The target is an acyl carrier protein from Streptomycetaceae: MSTSTAEEGLVRRIAELLREVVGEDRAWLDAVGPDTRVDGELLVESHELASWNLALRHHYGDQVDLVAHVAGLDIDQIIELTVGDVAAHVTARREDGEDGATAAAAGPAGATSPTRSAGPTGSGV

The starting design is a 70-residue minibinder: SKRAKLAILIRMWLNLPRVRAENKAAGLLSTKDDRELNRIMKAFAEVLQVKIEQLIAEIEADEAAGGPNN

Predicted structure:
Amino acid sequence: MSTSTAEEGLVRRIAELLREVVGEDRAWLDAVGPDTRVDGELLVESHELASWNLALRHHYGDQVDLVAHVAGLDIDQIIELTVGDVAAHVTARREDGEDGATAAAAGPAGATSPTRSAGPTGSGV
Amino acid sequence: SKRAKLAILIRMWLNLPRVRAENKAAGLLSTKDDRELNRIMKAFAEVLQVKIEQLIAEIEADEAAGGPNN
């Protein structure tokens, strides 16, 4: 069962960005693989995950968005998120940004915060 | 268990704003990166809040149905 060499290379590169964010060493990095859990095994804190998202966007483009990715996961998937899951997200977003006319489902998140307009009754006479 | 998952999500949610305030006070981020990081942290907090509310509703439904595990 050979894993793709390109996928393994991407996992290593994004794990290097995470190592810099969390301030760990090469031994830590050498233990990271595609099945390694970000929270349960690497103990990455939520603010470090946010910093990692920023670093990934700087390196791979603004179409990479771990927040949107996590929003689409169920609770078990969030708790069990792996480095390989993040690498797959990065790969998919890089391909969408490169191919041009591919209509990526921009996700119907449509979540502008609606402004509540009910407050001012009777104002302005 | 669902309660154990709830505890994990709540810890993730609570850690976001406290650490952000500490980093800002220490001046560890540029102004532009600080604004983007704040947006990312707020967006994560909103996602986690939705998941937390969903899990609480599931736990409450289980308890109304006959008192599942603790």

The site is mostly helical. The binder's first helix meets target Asp39, Ser46, His47, Ile75, Asp76 and Ile79, while its second runs along target residues from His47 to Arg57 and from Leu66 to Ile78. All structures and binding changes here are computed by a model, not measured. Each mutant is made from and compared with the reference, the best design so far.

## Lys51Glu

Problem: Binder Lys51, in the second helix, hydrogen-bonds to the backbone of target Ala71 and Leu73 and rests against Ile75 and Ile78. What does Lys51Glu do?

Solution: Predicted affinity decreases sharply, and no reliable complex emerges. Lysine probably donates hydrogen bonds to backbone carbonyls, which a negatively charged glutamate cannot do.

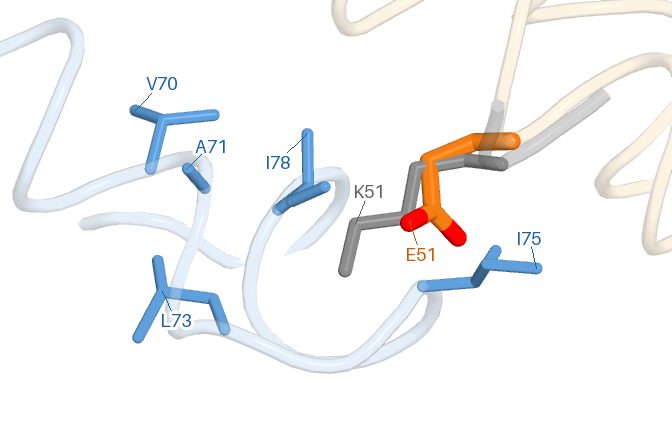
Lys51Glu overlaid on the reference pose, with the old side chain gray, the new one orange, and target Val70, Ala71, Leu73, Ile75 and Ile78 blue. Each close-up shows one of several predicted models, with close polar atoms joined by dashes; the text goes by what most predictions agree on, which may be fewer bonds.

## Met41Ala

Problem: In the same helix, binder Met41 lies against target His47. What happens when Met41Ala shortens it?

Solution: The substitution is computed to be unfavorable. Alanine loses His47 and only grazes target Ala50, suggesting that methionine's reach matters.

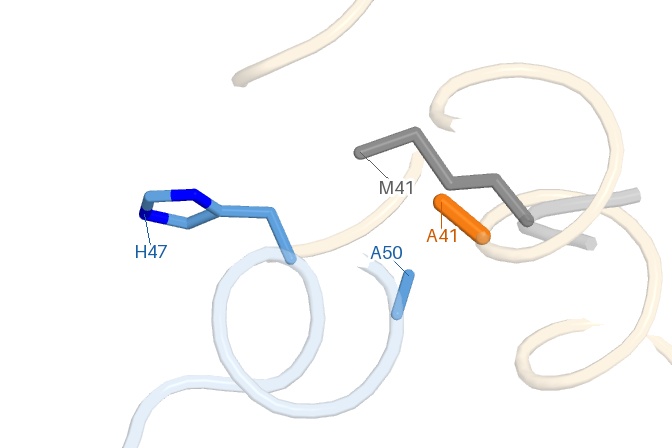
Met41Ala beside target His47 and Ala50.

## Val19Phe

Problem: Binder Val19 also touches target His47, from the first helix. How does the larger, aromatic Val19Phe fare?

Solution: It is expected to reduce affinity greatly. The binder can no longer be placed with confidence, perhaps because the ring needs more room than this spot offers.

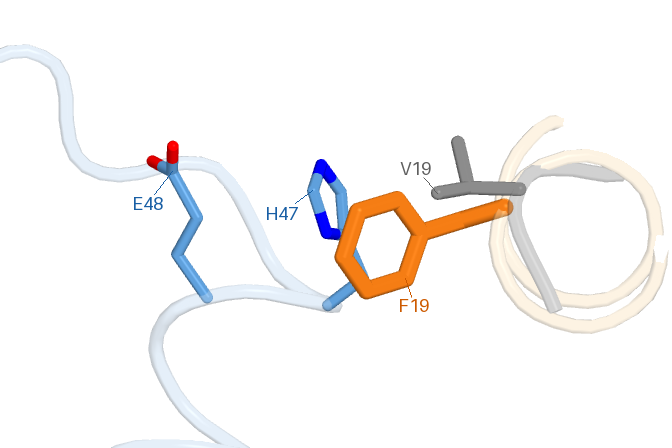
Val19Phe overlaid on the reference pose near target His47 and Glu48.

## Phe44Val

Problem: Binder Phe44, in the second helix, sits among target Leu49, Ala50, Leu66, Val67 and Val70. What follows from Phe44Val?

Solution: Predicted affinity decreases steeply, and the binding mode becomes uncertain. Valine is hydrophobic too, but probably too small to span this nonpolar patch.

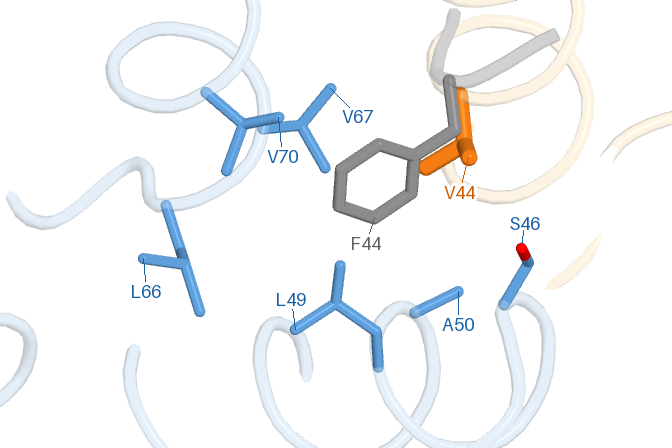
Phe44Val with target Ser46, Leu49, Ala50, Leu66, Val67 and Val70.

## Met41Phe

Problem: Return to binder Met41 and its contact with target His47. What if Met41Phe puts a ring there?

Solution: This is computed to be strongly unfavorable, with no dependable pose. Since alanine also loses ground, the position seems to suit a long, flexible side chain better than a short or rigid one.

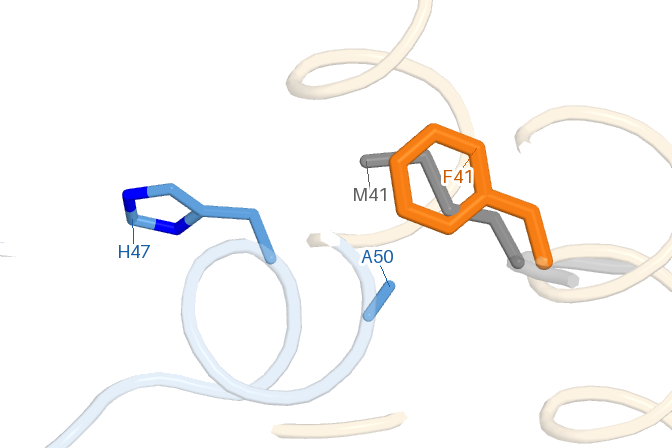
Met41Phe beside target His47 and Ala50.

## Val50Ala

Problem: Binder Val50, in the second helix, has no consistent contact with the target. Does Val50Ala matter?

Solution: Predicted affinity increases, and this mutant becomes the reference. Ala50 makes no consistent contact either, although binder Leu16 now touches target His47. Alanine favors helices more than valine does and may steady the binder, but the contacts do not establish the cause.

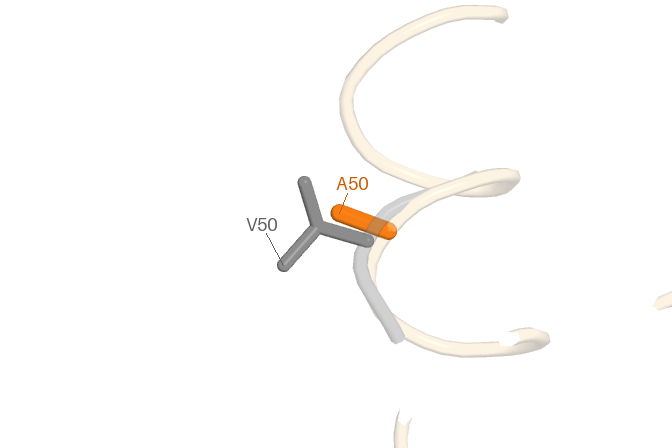
Val50Ala, with no target residue near enough to draw.

## Val19Thr

Problem: Val19Thr keeps the shape of the binder side chain facing target His47 but swaps a methyl for a hydroxyl. What is the effect?

Solution: The substitution is expected to reduce affinity. Thr19 has no lasting target contact, binder Leu16 loses target His47, and binder Asp33 loses a hydrogen bond to target His58. Nonpolar character appears to matter here alongside size.

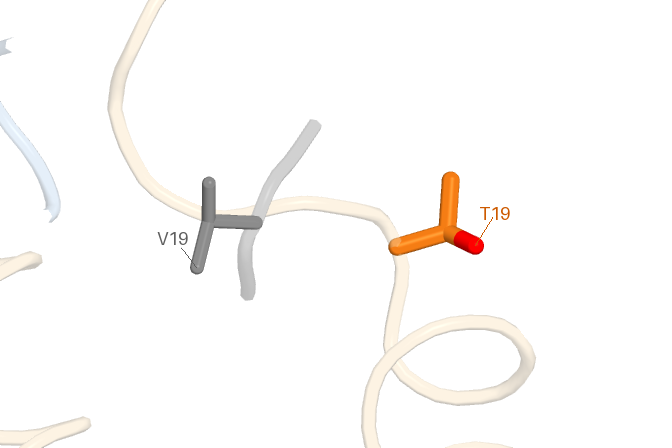
Val19Thr, with the reference overlaid on the new pose and no target residue near enough to draw.

## Arg11Gln

Problem: Binder Arg11, in the first helix, forms a salt bridge with target Asp39. How does the polar but neutral Arg11Gln compare?

Solution: Predicted affinity decreases greatly, leaving no trustworthy pose. The likely reason is the loss of positive charge opposite the aspartate.

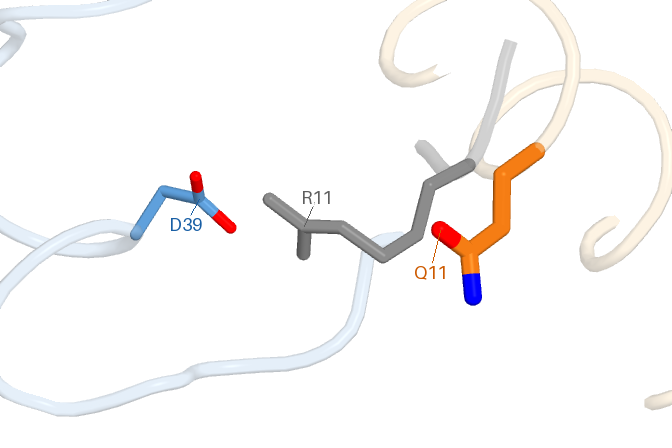
Arg11Gln overlaid on the reference pose near target Asp39.

## Asn15Thr

Problem: Binder Asn15, in the first helix, only brushes target Glu45 and His47. What would you expect from Asn15Thr?

Solution: It is computed to be favorable and joins Val50Ala in the reference. Thr15 lightly touches target Glu45, Ser46 and His47. Its methyl group may suit the histidine, but such faint contacts explain little.

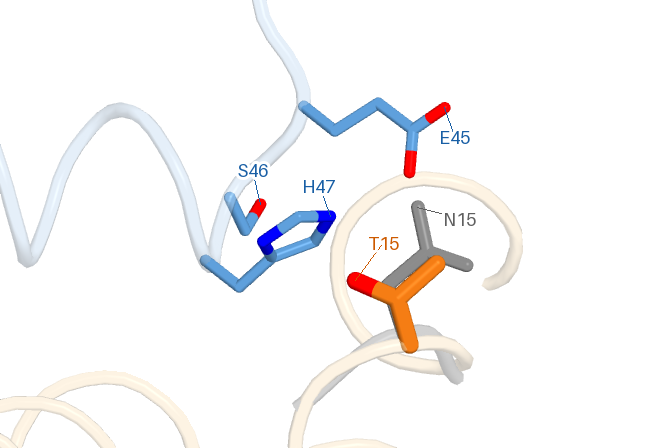
Asn15Thr beside target Glu45, Ser46 and His47.

## Phe44Leu

Problem: Binder Phe44 still contacts target Leu49, Ala50, Leu66, Val67 and Val70. Leucine is longer than valine, so where does Phe44Leu land?

Solution: It is expected to reduce affinity sharply, and the complex is no longer confidently modelled. Both aliphatic replacements do poorly, which points to a need for phenylalanine's bulk or flat ring.

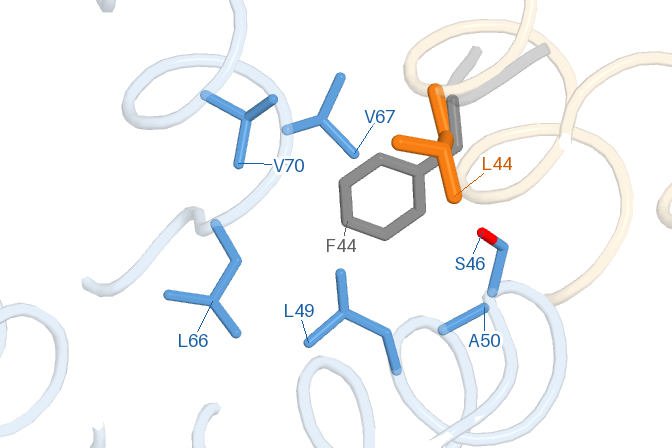
Phe44Leu overlaid on the reference pose among target Ser46, Leu49, Ala50, Leu66, Val67 and Val70.

## Pro17Leu

Problem: Binder Pro17 lies in the first helix, without a persistent target contact. What does Pro17Leu bring?

Solution: It is expected to enhance affinity and is carried into the reference. Leu17 also lacks a persistent contact, so the benefit is presumably indirect. Proline has no backbone amide hydrogen, and replacing it may make the helix more regular.

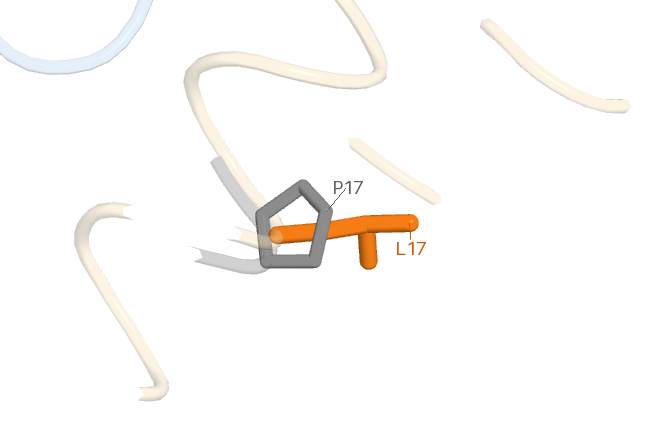
Pro17Leu, with no target residue close enough to show.

## Val19Leu

Problem: Val19Leu keeps binder position 19, next to target His47, aliphatic while adding a carbon. How does that turn out?

Solution: Predicted affinity decreases by a wide margin. Leu19 still meets His47, so the contacts do not explain the loss. Taken with phenylalanine and threonine, the result suggests a position that needs to be both compact and nonpolar.

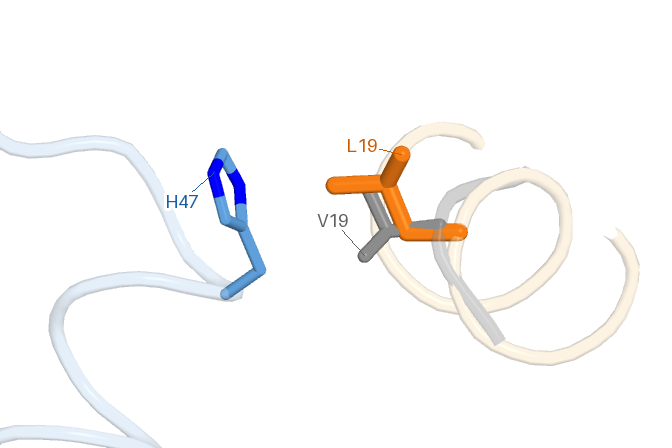
Val19Leu beside target His47.

## Leu16Phe

Problem: Binder Leu16, in the first helix, leans on target Ser46 and His47. What comes of Leu16Phe?

Solution: The substitution is computed to be highly unfavorable. Phe16 keeps Ser46 but loses His47, the binder shifts, and its Met12 parts from target Asp39. The ring may fit only by displacing the helix.

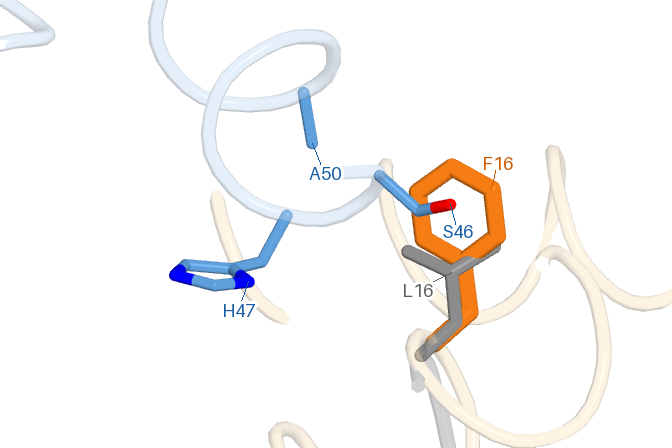
Leu16Phe with target Ser46, His47 and Ala50.

## Thr15Asn

Problem: In the current reference, binder Thr15 rests on target His47. With Leu17 now in the binder, what happens when Thr15Asn restores the original residue?

Solution: Predicted affinity is about the same, and the reference keeps threonine. Asn15 hydrogen-bonds to target Glu45 and to the backbone of Ser46 and His47, and also lies against the latter pair. Those bonds may only repay the cost of shedding water. Threonine's earlier advantage seems to depend on the surrounding sequence.

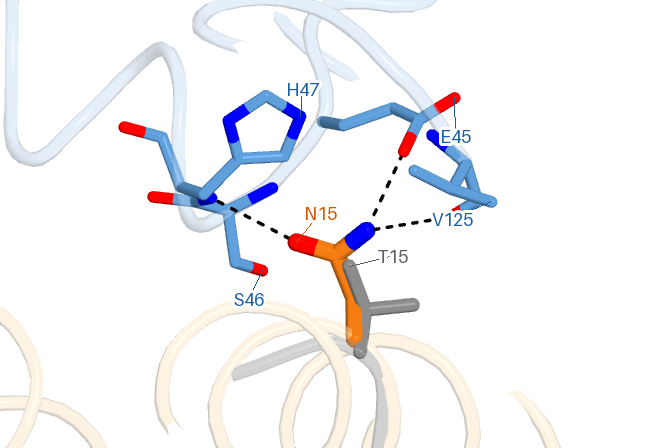
Thr15Asn near target Glu45, Ser46 and His47, with the reference overlaid on the new pose.

## Ile8Thr

Problem: Binder Ile8, early in the first helix, contacts target Ile79. How does the smaller, more polar Ile8Thr perform?

Solution: It is computed to be roughly neutral, so Ile8 stays. Threonine still reaches Ile79, perhaps because its methyl group supplies enough nonpolar surface.

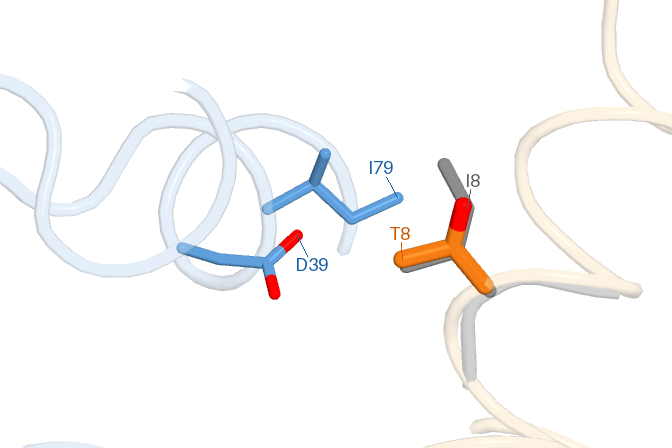
Ile8Thr with target Asp39 and Ile79.

## Ala43Thr

Problem: Binder Ala43, in the second helix, touches target Val67. What does the added bulk of Ala43Thr do?

Solution: Predicted affinity is essentially unchanged, and Ala43 is retained. Thr43 keeps the Val67 contact, while binder Phe44 gains target Ser46 and loses Ala50, Leu66 and Val70. The contacts do not explain why this rearrangement is tolerated.

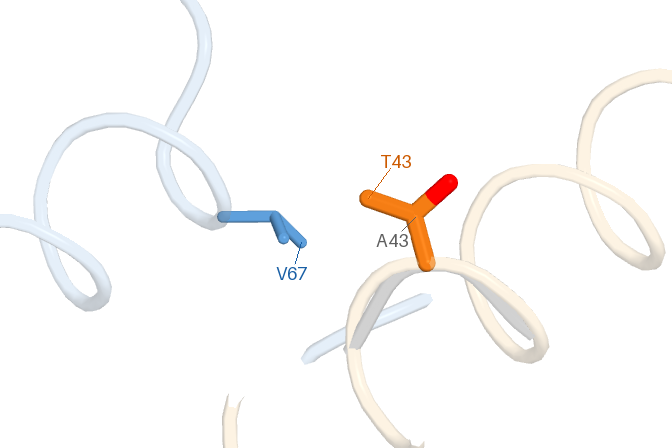
Ala43Thr beside target Val67.

## What the target wants

The best design combines Val50Ala, Asn15Thr and Pro17Leu. Its interface is confidently modelled, and its predicted affinity is far higher than that of the start.

Its sequence is: SKRAKLAILIRMWLTLLRVRAENKAAGLLSTKDDRELNRIMKAFAEVLQAKIEQLIAEIEADEAAGGPNN

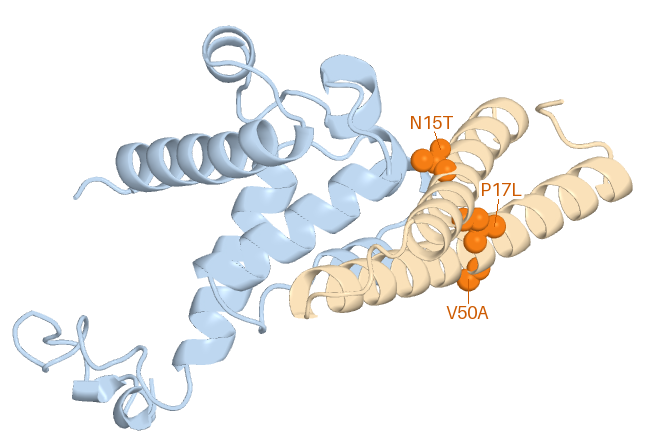
The final complex, with the target pale blue, the binder pale orange, and the side chains changed by Asn15Thr, Pro17Leu and Val50Ala as orange spheres.

On the binder's second helix, the predictions favor a large aromatic residue, Phe44, over the nonpolar patch of target Leu49, Ala50, Leu66, Val67 and Val70. They also favor a long, positive hydrogen-bond donor, Lys51, at the backbone of target Ala71 and Leu73. On the first helix they prefer Arg11 to glutamine, although its salt bridge to target Asp39 is not among the final design's consistent contacts.

Around target His47, they favor closely fitted nonpolar binder side chains: aliphatic Leu16, compact Val19 and flexible Met41. Binder positions 8 and 43 tolerate threonine, and position 15 accepts threonine or asparagine in the final sequence. Away from the contact surface, Leu17 and Ala50 are preferred in the binder, plausibly because they support its helices.

The predictions argue against phenylalanine at binder positions 16, 19 and 41, a larger or polar residue at 19, and shortening the side chain at 41 or 44. They likewise disfavor removing the charge at 11 or reversing it at 51.